# Designing a minibinder against a LysR family transcriptional regulator

The target was a LysR family transcriptional regulator from Nocardia huaxiensis.

Target sequence: MLDHLHEIEAFLTLAEELHFRRTSERLCLAQGRVSQTIRKLERRIGVPLFERSSRQAALTPTGRQLHADLAPAYQAVQQAIECPGRASPTSRSTTRHPSNTD

Starting minibinder: PSFEEELAAFLARQKESSTAGLRALGLSYDVDSFDFSEAEEIYRELYEEGDEEGIKELRRALGFDILDKVLELNPGVKVSEESERLFESYMDQV

Folding the sequences together gives this model.
Amino acid sequence: MLDHLHEIEAFLTLAEELHFRRTSERLCLAQGRVSQTIRKLERRIGVPLFERSSRQAALTPTGRQLHADLAPAYQAVQQAIECPGRASPTSRSTTRHPSNTD
Amino acid sequence: PSFEEELAAFLARQKESSTAGLRALGLSYDVDSFDFSEAEEIYRELYEEGDEEGIKELRRALGFDILDKVLELNPGVKVSEESERLFESYMDQV
Repeated sequence: MLDHLHEIEAFLTLAEELHFRRTSERLCLAQGRVSQTIRKLERRIGVPLFERSSRQAALTPTGRQLHADLAPAYQAVQQAIECPGRASPTSRSTTRHPSNTD
Repeated sequence: PSFEEELAAFLARQKESSTAGLRALGLSYDVDSFDFSEAEEIYRELYEEGDEEGIKELRRALGFDILDKVLELNPGVKVSEESERLFESYMDQV
């Protein structure tokens, strides 16, 4: 498990924005701090997660895989924190007919 | 050379490169007024790990932090992507 939620947040934000300035604005961090935070994560994992050109970034193949794995997990953690009093889902489906099924 | 001497050289070079890069874009800024305390912390970490590529990346990112500070102080000024690449080239000079 990753040790630092702020490194995960920086990674997911940069993976969405693909631009260091927009990422730094969303995180309220200097671009040097964003860059260093991403570099720390990459060193921990042992491979690059982004390729960069000027202030733009692109995900590497490993970065794309990590994004696909982490984004849903991070969203689930945030939802659990935002709704701490919600009872465990014991509800049966309340939808009598599916609206759209693909 | 000691860490303190290398840090001082890093900051002096950053100030020189940023001043030159800003001048190439027709901008001026007192780089001595910029708060380098966070950059110094990041530099120390990278230096202790011997991460020379990380130090090069810090120089680029720090350059853009300085450029963005200048643009914040001059809200009517716009910088094209081409001008950003020109500015970045000053961060890469040896």

All structures and effects on binding described here came from a predictive model, not from experiments.

## Mutant 1: F64Y

Binder residue F64, in helix 3, packed against target R55. Replacing it with tyrosine left predicted binding about the same, so the starting design remained the running best. Y64 kept the packing, and its hydroxyl added a hydrogen bond to target S54 without evident benefit.

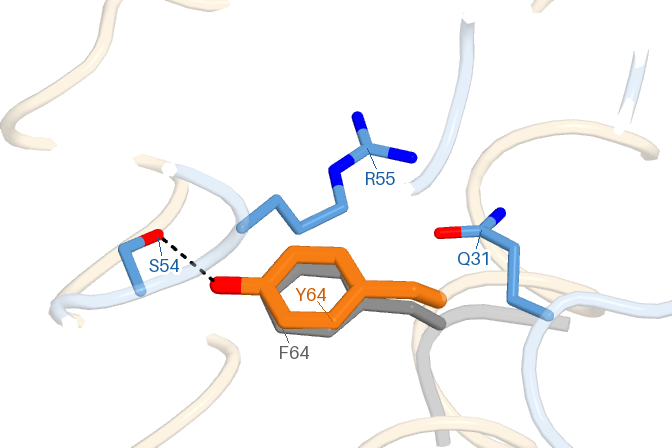
F64Y near target Q31, S54 and R55, with the old side chain in gray, the new one in orange and target residues in blue. Only one of the repeated predictions is pictured each time, with dashes for its possible hydrogen bonds; some don't hold up in repeat predictions, and the text doesn't count them.

## Mutant 2: E38D + L46F + E49D + L71Q

In binder helix 2, E38 and E49 formed salt bridges with target R33 and R43, respectively, while L46 had no steady contact. L71, in helix 3, grazed target R21.

The mutant came out level in the prediction and was set aside. Both aspartates preserved their salt bridges, suggesting that charge mattered more than length there. F46 packed against target Q36 and R39, and Q71 stayed peripheral.

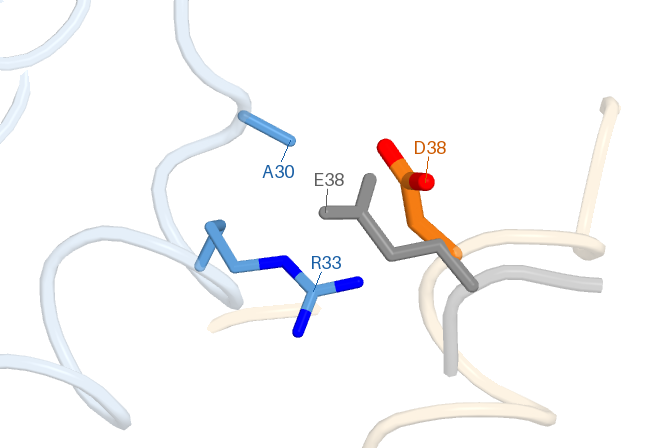
E38D with target A30 and R33.

## Mutant 3: E45D + E49F + E53A + D68L

In binder helix 2, E45 hydrogen-bonded to target Q36 and paired with K40, and E49 paired with R43. In helix 3, E53 brushed target R39, while D68 bridged to R21 and R55 and hydrogen-bonded to Q31.

This mutant underperformed in silico and was dropped. D45 switched to target R43, F49 merely packed against that arginine, A53 remained marginal, and L68 made no steady contact. Binder E84 and E88 gained salt bridges, but removing three acids opposite a basic surface probably cost more.

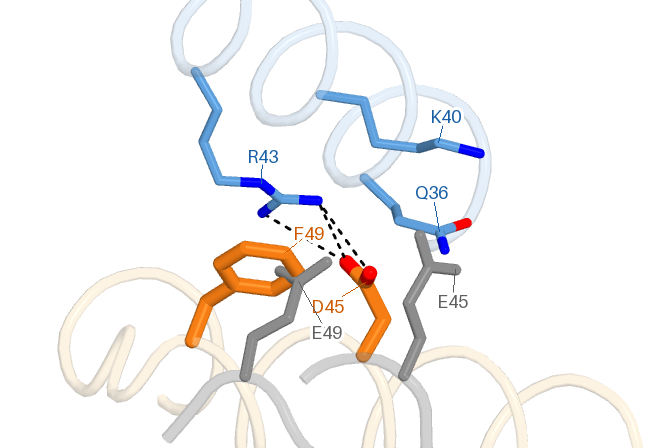
E45D and E49F with target Q36, K40 and R43.

## Mutant 4: E45L

Here binder E45, the partner of target Q36 and K40, was changed alone. Predicted binding was essentially unchanged, and the starting design stayed. L45 only skimmed target R33 and Q36, so the glutamate's polar contacts appeared dispensable in this background, at least with a helix-favoring replacement.

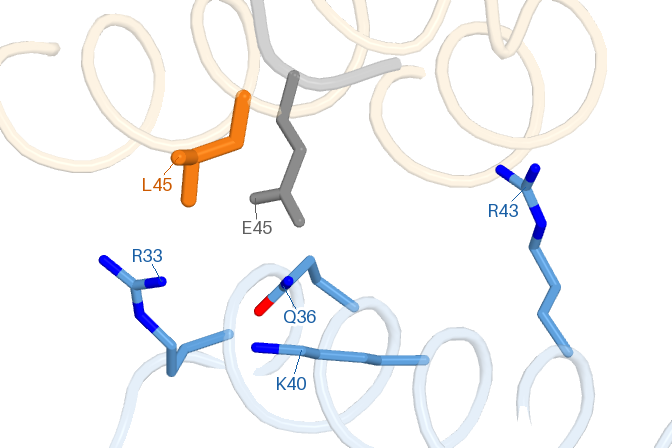
E45L with target R33, Q36, K40 and R43.

## Mutant 5: E45N + E57K + F64A + D65N

Alongside binder E45, three helix 3 residues changed. E57 had formed salt bridges with target R39 and R52, F64 had packed on R55, and D65 had hydrogen-bonded to the backbone of Q31 and G32.

The combination was a far poorer predicted binder and was discarded. The model could not place it reliably. Losing three acids and an aromatic ring while setting lysine opposite arginines was a plausible cause, though no single change could be blamed.

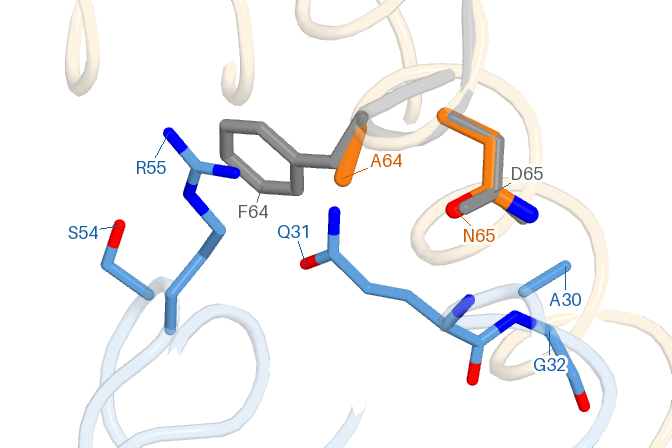
D65N and F64A laid onto the earlier design's pose, with target A30, Q31, G32, S54 and R55.

## Mutant 6: A61D

Binder A61, in helix 3, lay just within reach of target Q31, G32 and S35. The aspartate mutant came out ahead in the prediction and became the running best.

D61 packed against target Q31 and G32, hydrogen-bonded to S35 and formed a salt bridge with R52. Binder D65 traded its bond to the target G32 backbone for another to Q31. The short carboxylate apparently suited a site where a hydroxyl and a positive charge lay beyond anything alanine could satisfy.

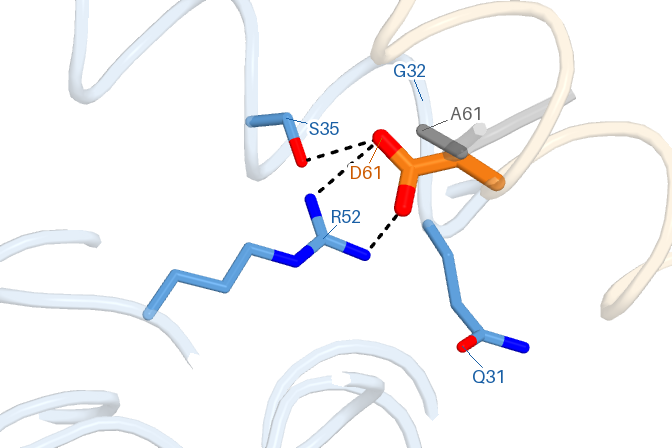
A61D with target Q31, G32, S35 and R52.

## Mutant 7: D51E

In the running best, binder loop residue D51 formed salt bridges with target R39 and R43. Lengthening it to glutamate made no appreciable difference in silico, and the change was not kept. E51 retained both bridges and added packing on target R43, so either acid seemed adequate.

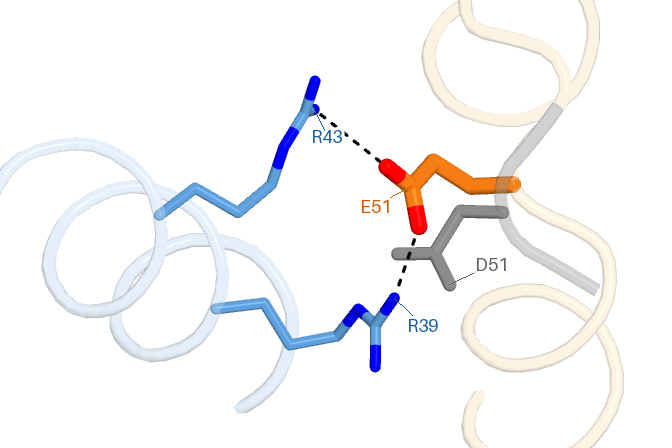
D51E with target R39 and R43.

## Mutant 8: E38V + E45M + D68A + E84V

Binder E38 paired with target R33, and E45 now engaged R33, Q36 and K40. D68 contacted target R21, Q31 and R55, while E84, in helix 4, also paired with R55.

Together, the changes were predicted to destabilize the complex severely and were rejected. No dependable binding pose emerged. Making four acids nonpolar probably removed too much of the attraction to the target's basic residues.

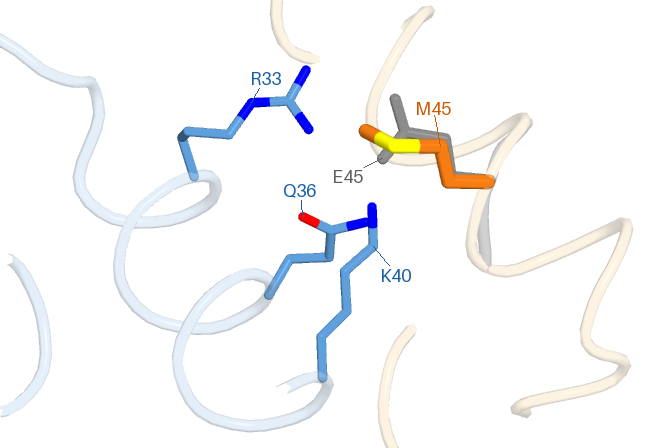
E45M laid onto the earlier design's pose, with target R33, Q36 and K40.

## Mutant 9: D51I + F64Y + E81N + E88K

Binder D51 bridged target R39 and R43, and F64 rested on R55. In helix 4, E81 lightly touched target Q56 and E88 hydrogen-bonded to S54.

The mutant was expected to be a weaker binder and was not retained. Its pose shifted: I51 only packed on target R43, Y64 moved to R52 and S54, and neither N81 nor K88 held a steady contact. Binder E41 and E45 also lost salt bridges, although E57 gained one. Since F64Y alone had been neutral earlier, the lost negative charge was the likelier cause.

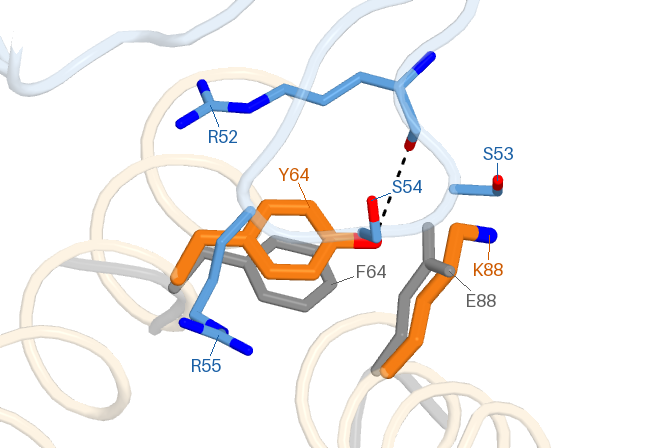
F64Y and E88K with target R52, S53, S54 and R55, the old binder laid onto the new pose.

## Mutant 10: E45T

Binder E45 formed salt bridges with target R33 and K40 and a hydrogen bond with Q36. With threonine there, the design came out far behind in the prediction, and the running best stood.

T45 scarcely reached target Q36, while binder D51 lost its bridge to target R43 and binder E88 its packing on target S54. Lost charge alone was an incomplete explanation, because leucine had been tolerated in the starting design. Threonine's beta-branched side chain may have unsettled helix 2, or E45 may have mattered more after A61D.

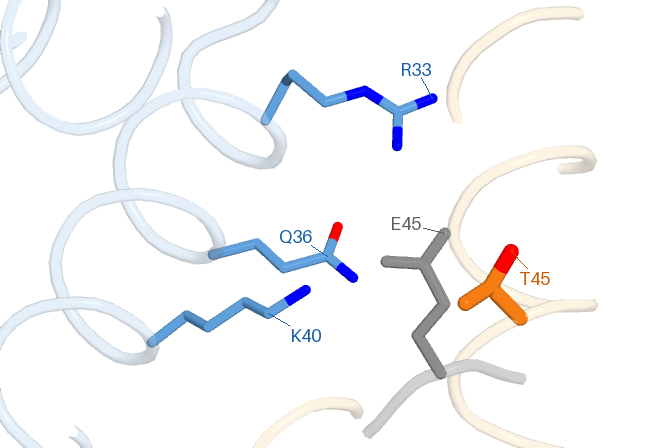
E45T with target R33, Q36 and K40.

## Mutant 11: L46Y

Binder L46, in helix 2, made only glancing contact with target Q36. The tyrosine mutant outperformed the running best in silico and replaced it, now carrying A61D + L46Y.

Y46 packed against target Q36 and R39. Binder E81 gained a hydrogen bond to target Q56, whereas binder I42 and E45 lost contact with target Q36 and K40, respectively. A broad ring with a polar tip plausibly suited these long polar side chains. Phenylalanine had made similar contacts in mutant 2 without a net gain, but the accompanying changes prevented a clean comparison.

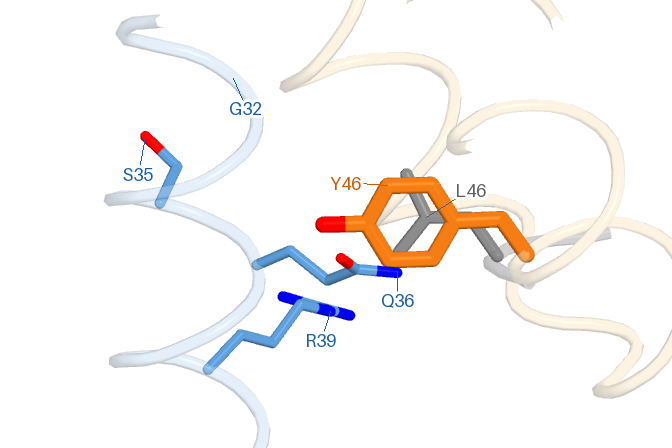
L46Y with target G32, S35, Q36 and R39.

## Mutant 12: E41S + D51E + E57Q + D65E

Binder E41, in helix 2, paired with target R33, and D51 with R39 and R43. E57 contacted target S35 and bridged R39 and R52, while D65 hydrogen-bonded to Q31.

This was a better predicted binder, and all four changes entered the running best. S41 hydrogen-bonded to target R33, E51 kept both bridges, Q57 packed on R52, and E65 bonded to the backbones of both Q31 and G32. An unfavorable approach between binder R60 and target R52 disappeared, as did the hydrogen bond from binder E88 to target S54. Better backbone bonding and less repulsion may have outweighed the lost salt bridges, but only D51E had been tested alone, with no clear effect.

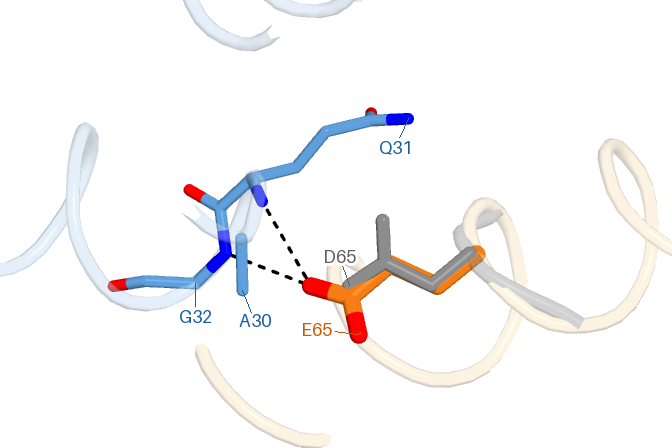
D65E with target A30, Q31 and G32.

## Mutant 13: S41G + E45L + F64P + D68H

Binder S41 and E45 both engaged target R33, with E45 also bonding to Q36. F64 and D68 both met target R55, with D68 also contacting R21 and Q31.

The mutant underperformed badly in silico and was abandoned. Its position on the target was too uncertain to assign contacts. Glycine and proline tend to disrupt helices, so structural damage may have compounded the loss of two acids.

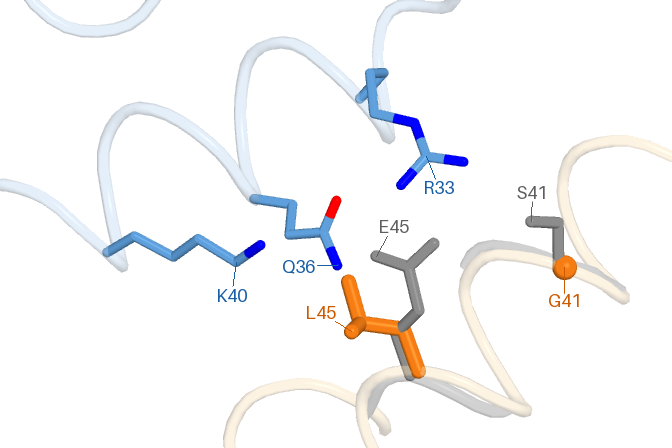
E45L and S41G laid onto the earlier design's pose, with target R33, Q36 and K40.

## Mutant 14: E81L

Binder E81, in helix 4, hydrogen-bonded to target Q56. Leucine here gave a much poorer predicted binder and was not adopted. The binder took a different pose, with L81 against target C28 and L29. An exposed hydrophobic side chain may have favored this competing arrangement, since one lost hydrogen bond hardly explained so large an effect.

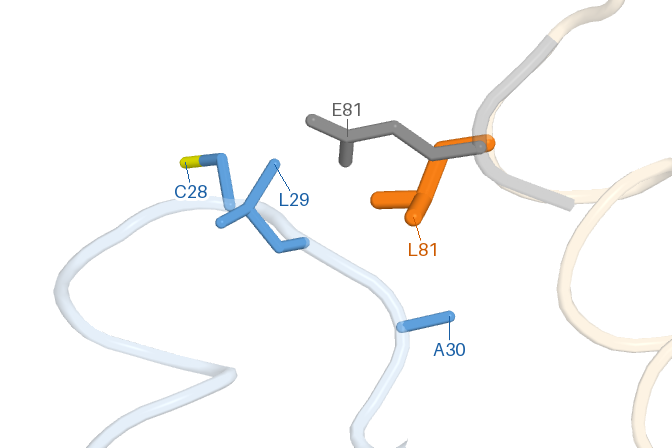
E81L with target C28, L29 and A30, the old binder laid onto the new pose.

## Mutant 15: E84R

Binder E84, also in helix 4, formed a salt bridge with target R55. Reversing its charge was predicted to destabilize the complex greatly, so glutamate stayed.

R84 found no steady partner. Target R55 lost binder D68 and paired instead with binder D61, which gave up target R52; the bond between binder E81 and target Q56 also vanished. Repulsion between the arginines probably disturbed the surrounding network.

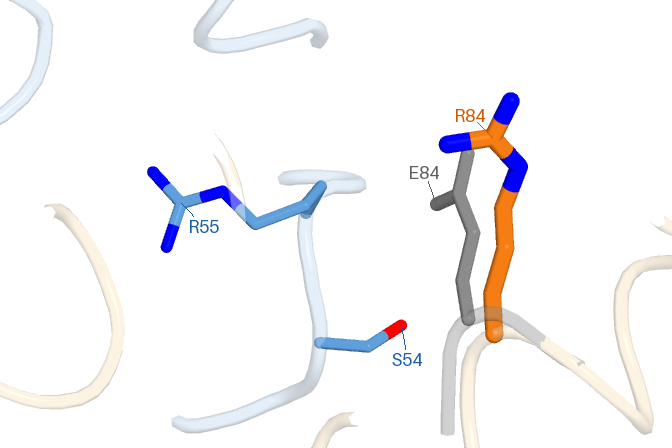
E84R with target S54 and R55.

## Mutant 16: I42F + E53V + Q57E + F64W

Binder I42, in helix 2, packed on target G32 and R33. In helix 3, E53 brushed target R39, Q57 rested on R52, and F64 on R55.

The mutant was expected to be a much weaker binder, leaving the running best in place. F42 and W64 extended their packing to target Q36 and Q31, respectively, E57 bridged to R39, and V53 stayed marginal. However, binder S41 and E45 lost their bonds to target R33, and binder E65 its packing on target Q31. The larger rings may have crowded their neighbors, though the contacts did not fully account for the size of the drop.

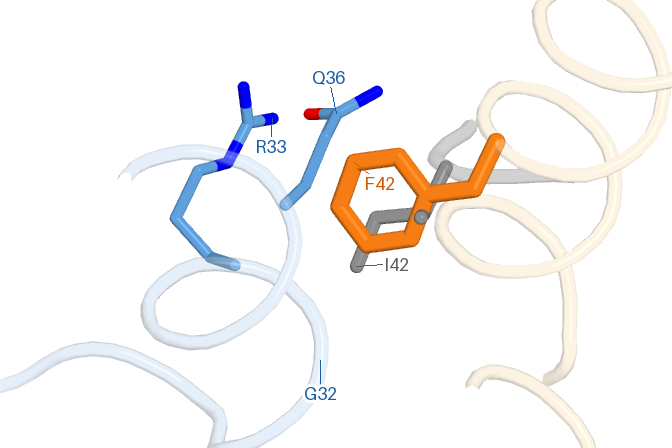
I42F with target G32, R33 and Q36.

## The final design

The best design overall was mutant 12, carrying E41S + L46Y + D51E + E57Q + A61D + D65E. It was a far better predicted binder than the starting design, with a confidently modelled interface.

Final sequence: PSFEEELAAFLARQKESSTAGLRALGLSYDVDSFDFSEAESIYREYYEEGEEEGIKQLRRDLGFEILDKVLELNPGVKVSEESERLFESYMDQV

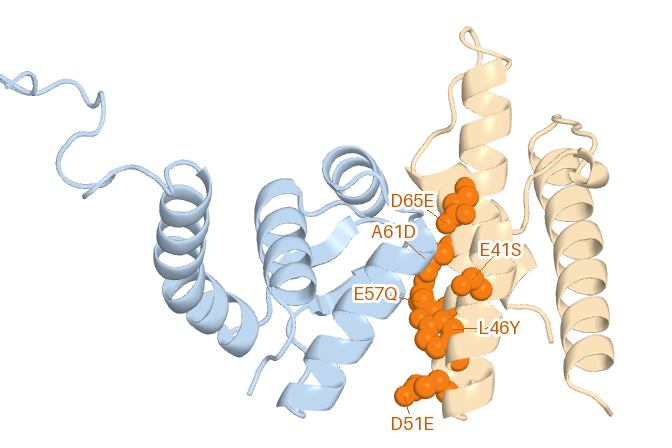
The final complex, with the target in pale blue, the binder in pale orange and side chains differing from the start as orange spheres.

## What this target wants from a binder

The predictions favored well-placed acids facing an arginine-rich surface. Binder E38 and E45 met target R33, either acid at binder 51 met target R39 and R43, and binder D68 and E84 shared target R55. The clearest single gains came from a short acid at binder 61, engaging target S35 and R52, and tyrosine at binder 46, lying against target Q36.

The favored design also used binder E65 to bond with the target backbone at Q31 and G32, and binder I42 and F64 to pack on target G32, R33 and R55. Neutral polar residues sufficed at binder 41 and 57, as part of a combined change.

The predictions disfavored threonine at binder 45, leucine at 81 and arginine at 84. Combinations that stripped three or more acids, introduced helix breakers, or enlarged residues 42 and 64 together also fared poorly. Extra contacts alone did not guarantee a better predicted binder.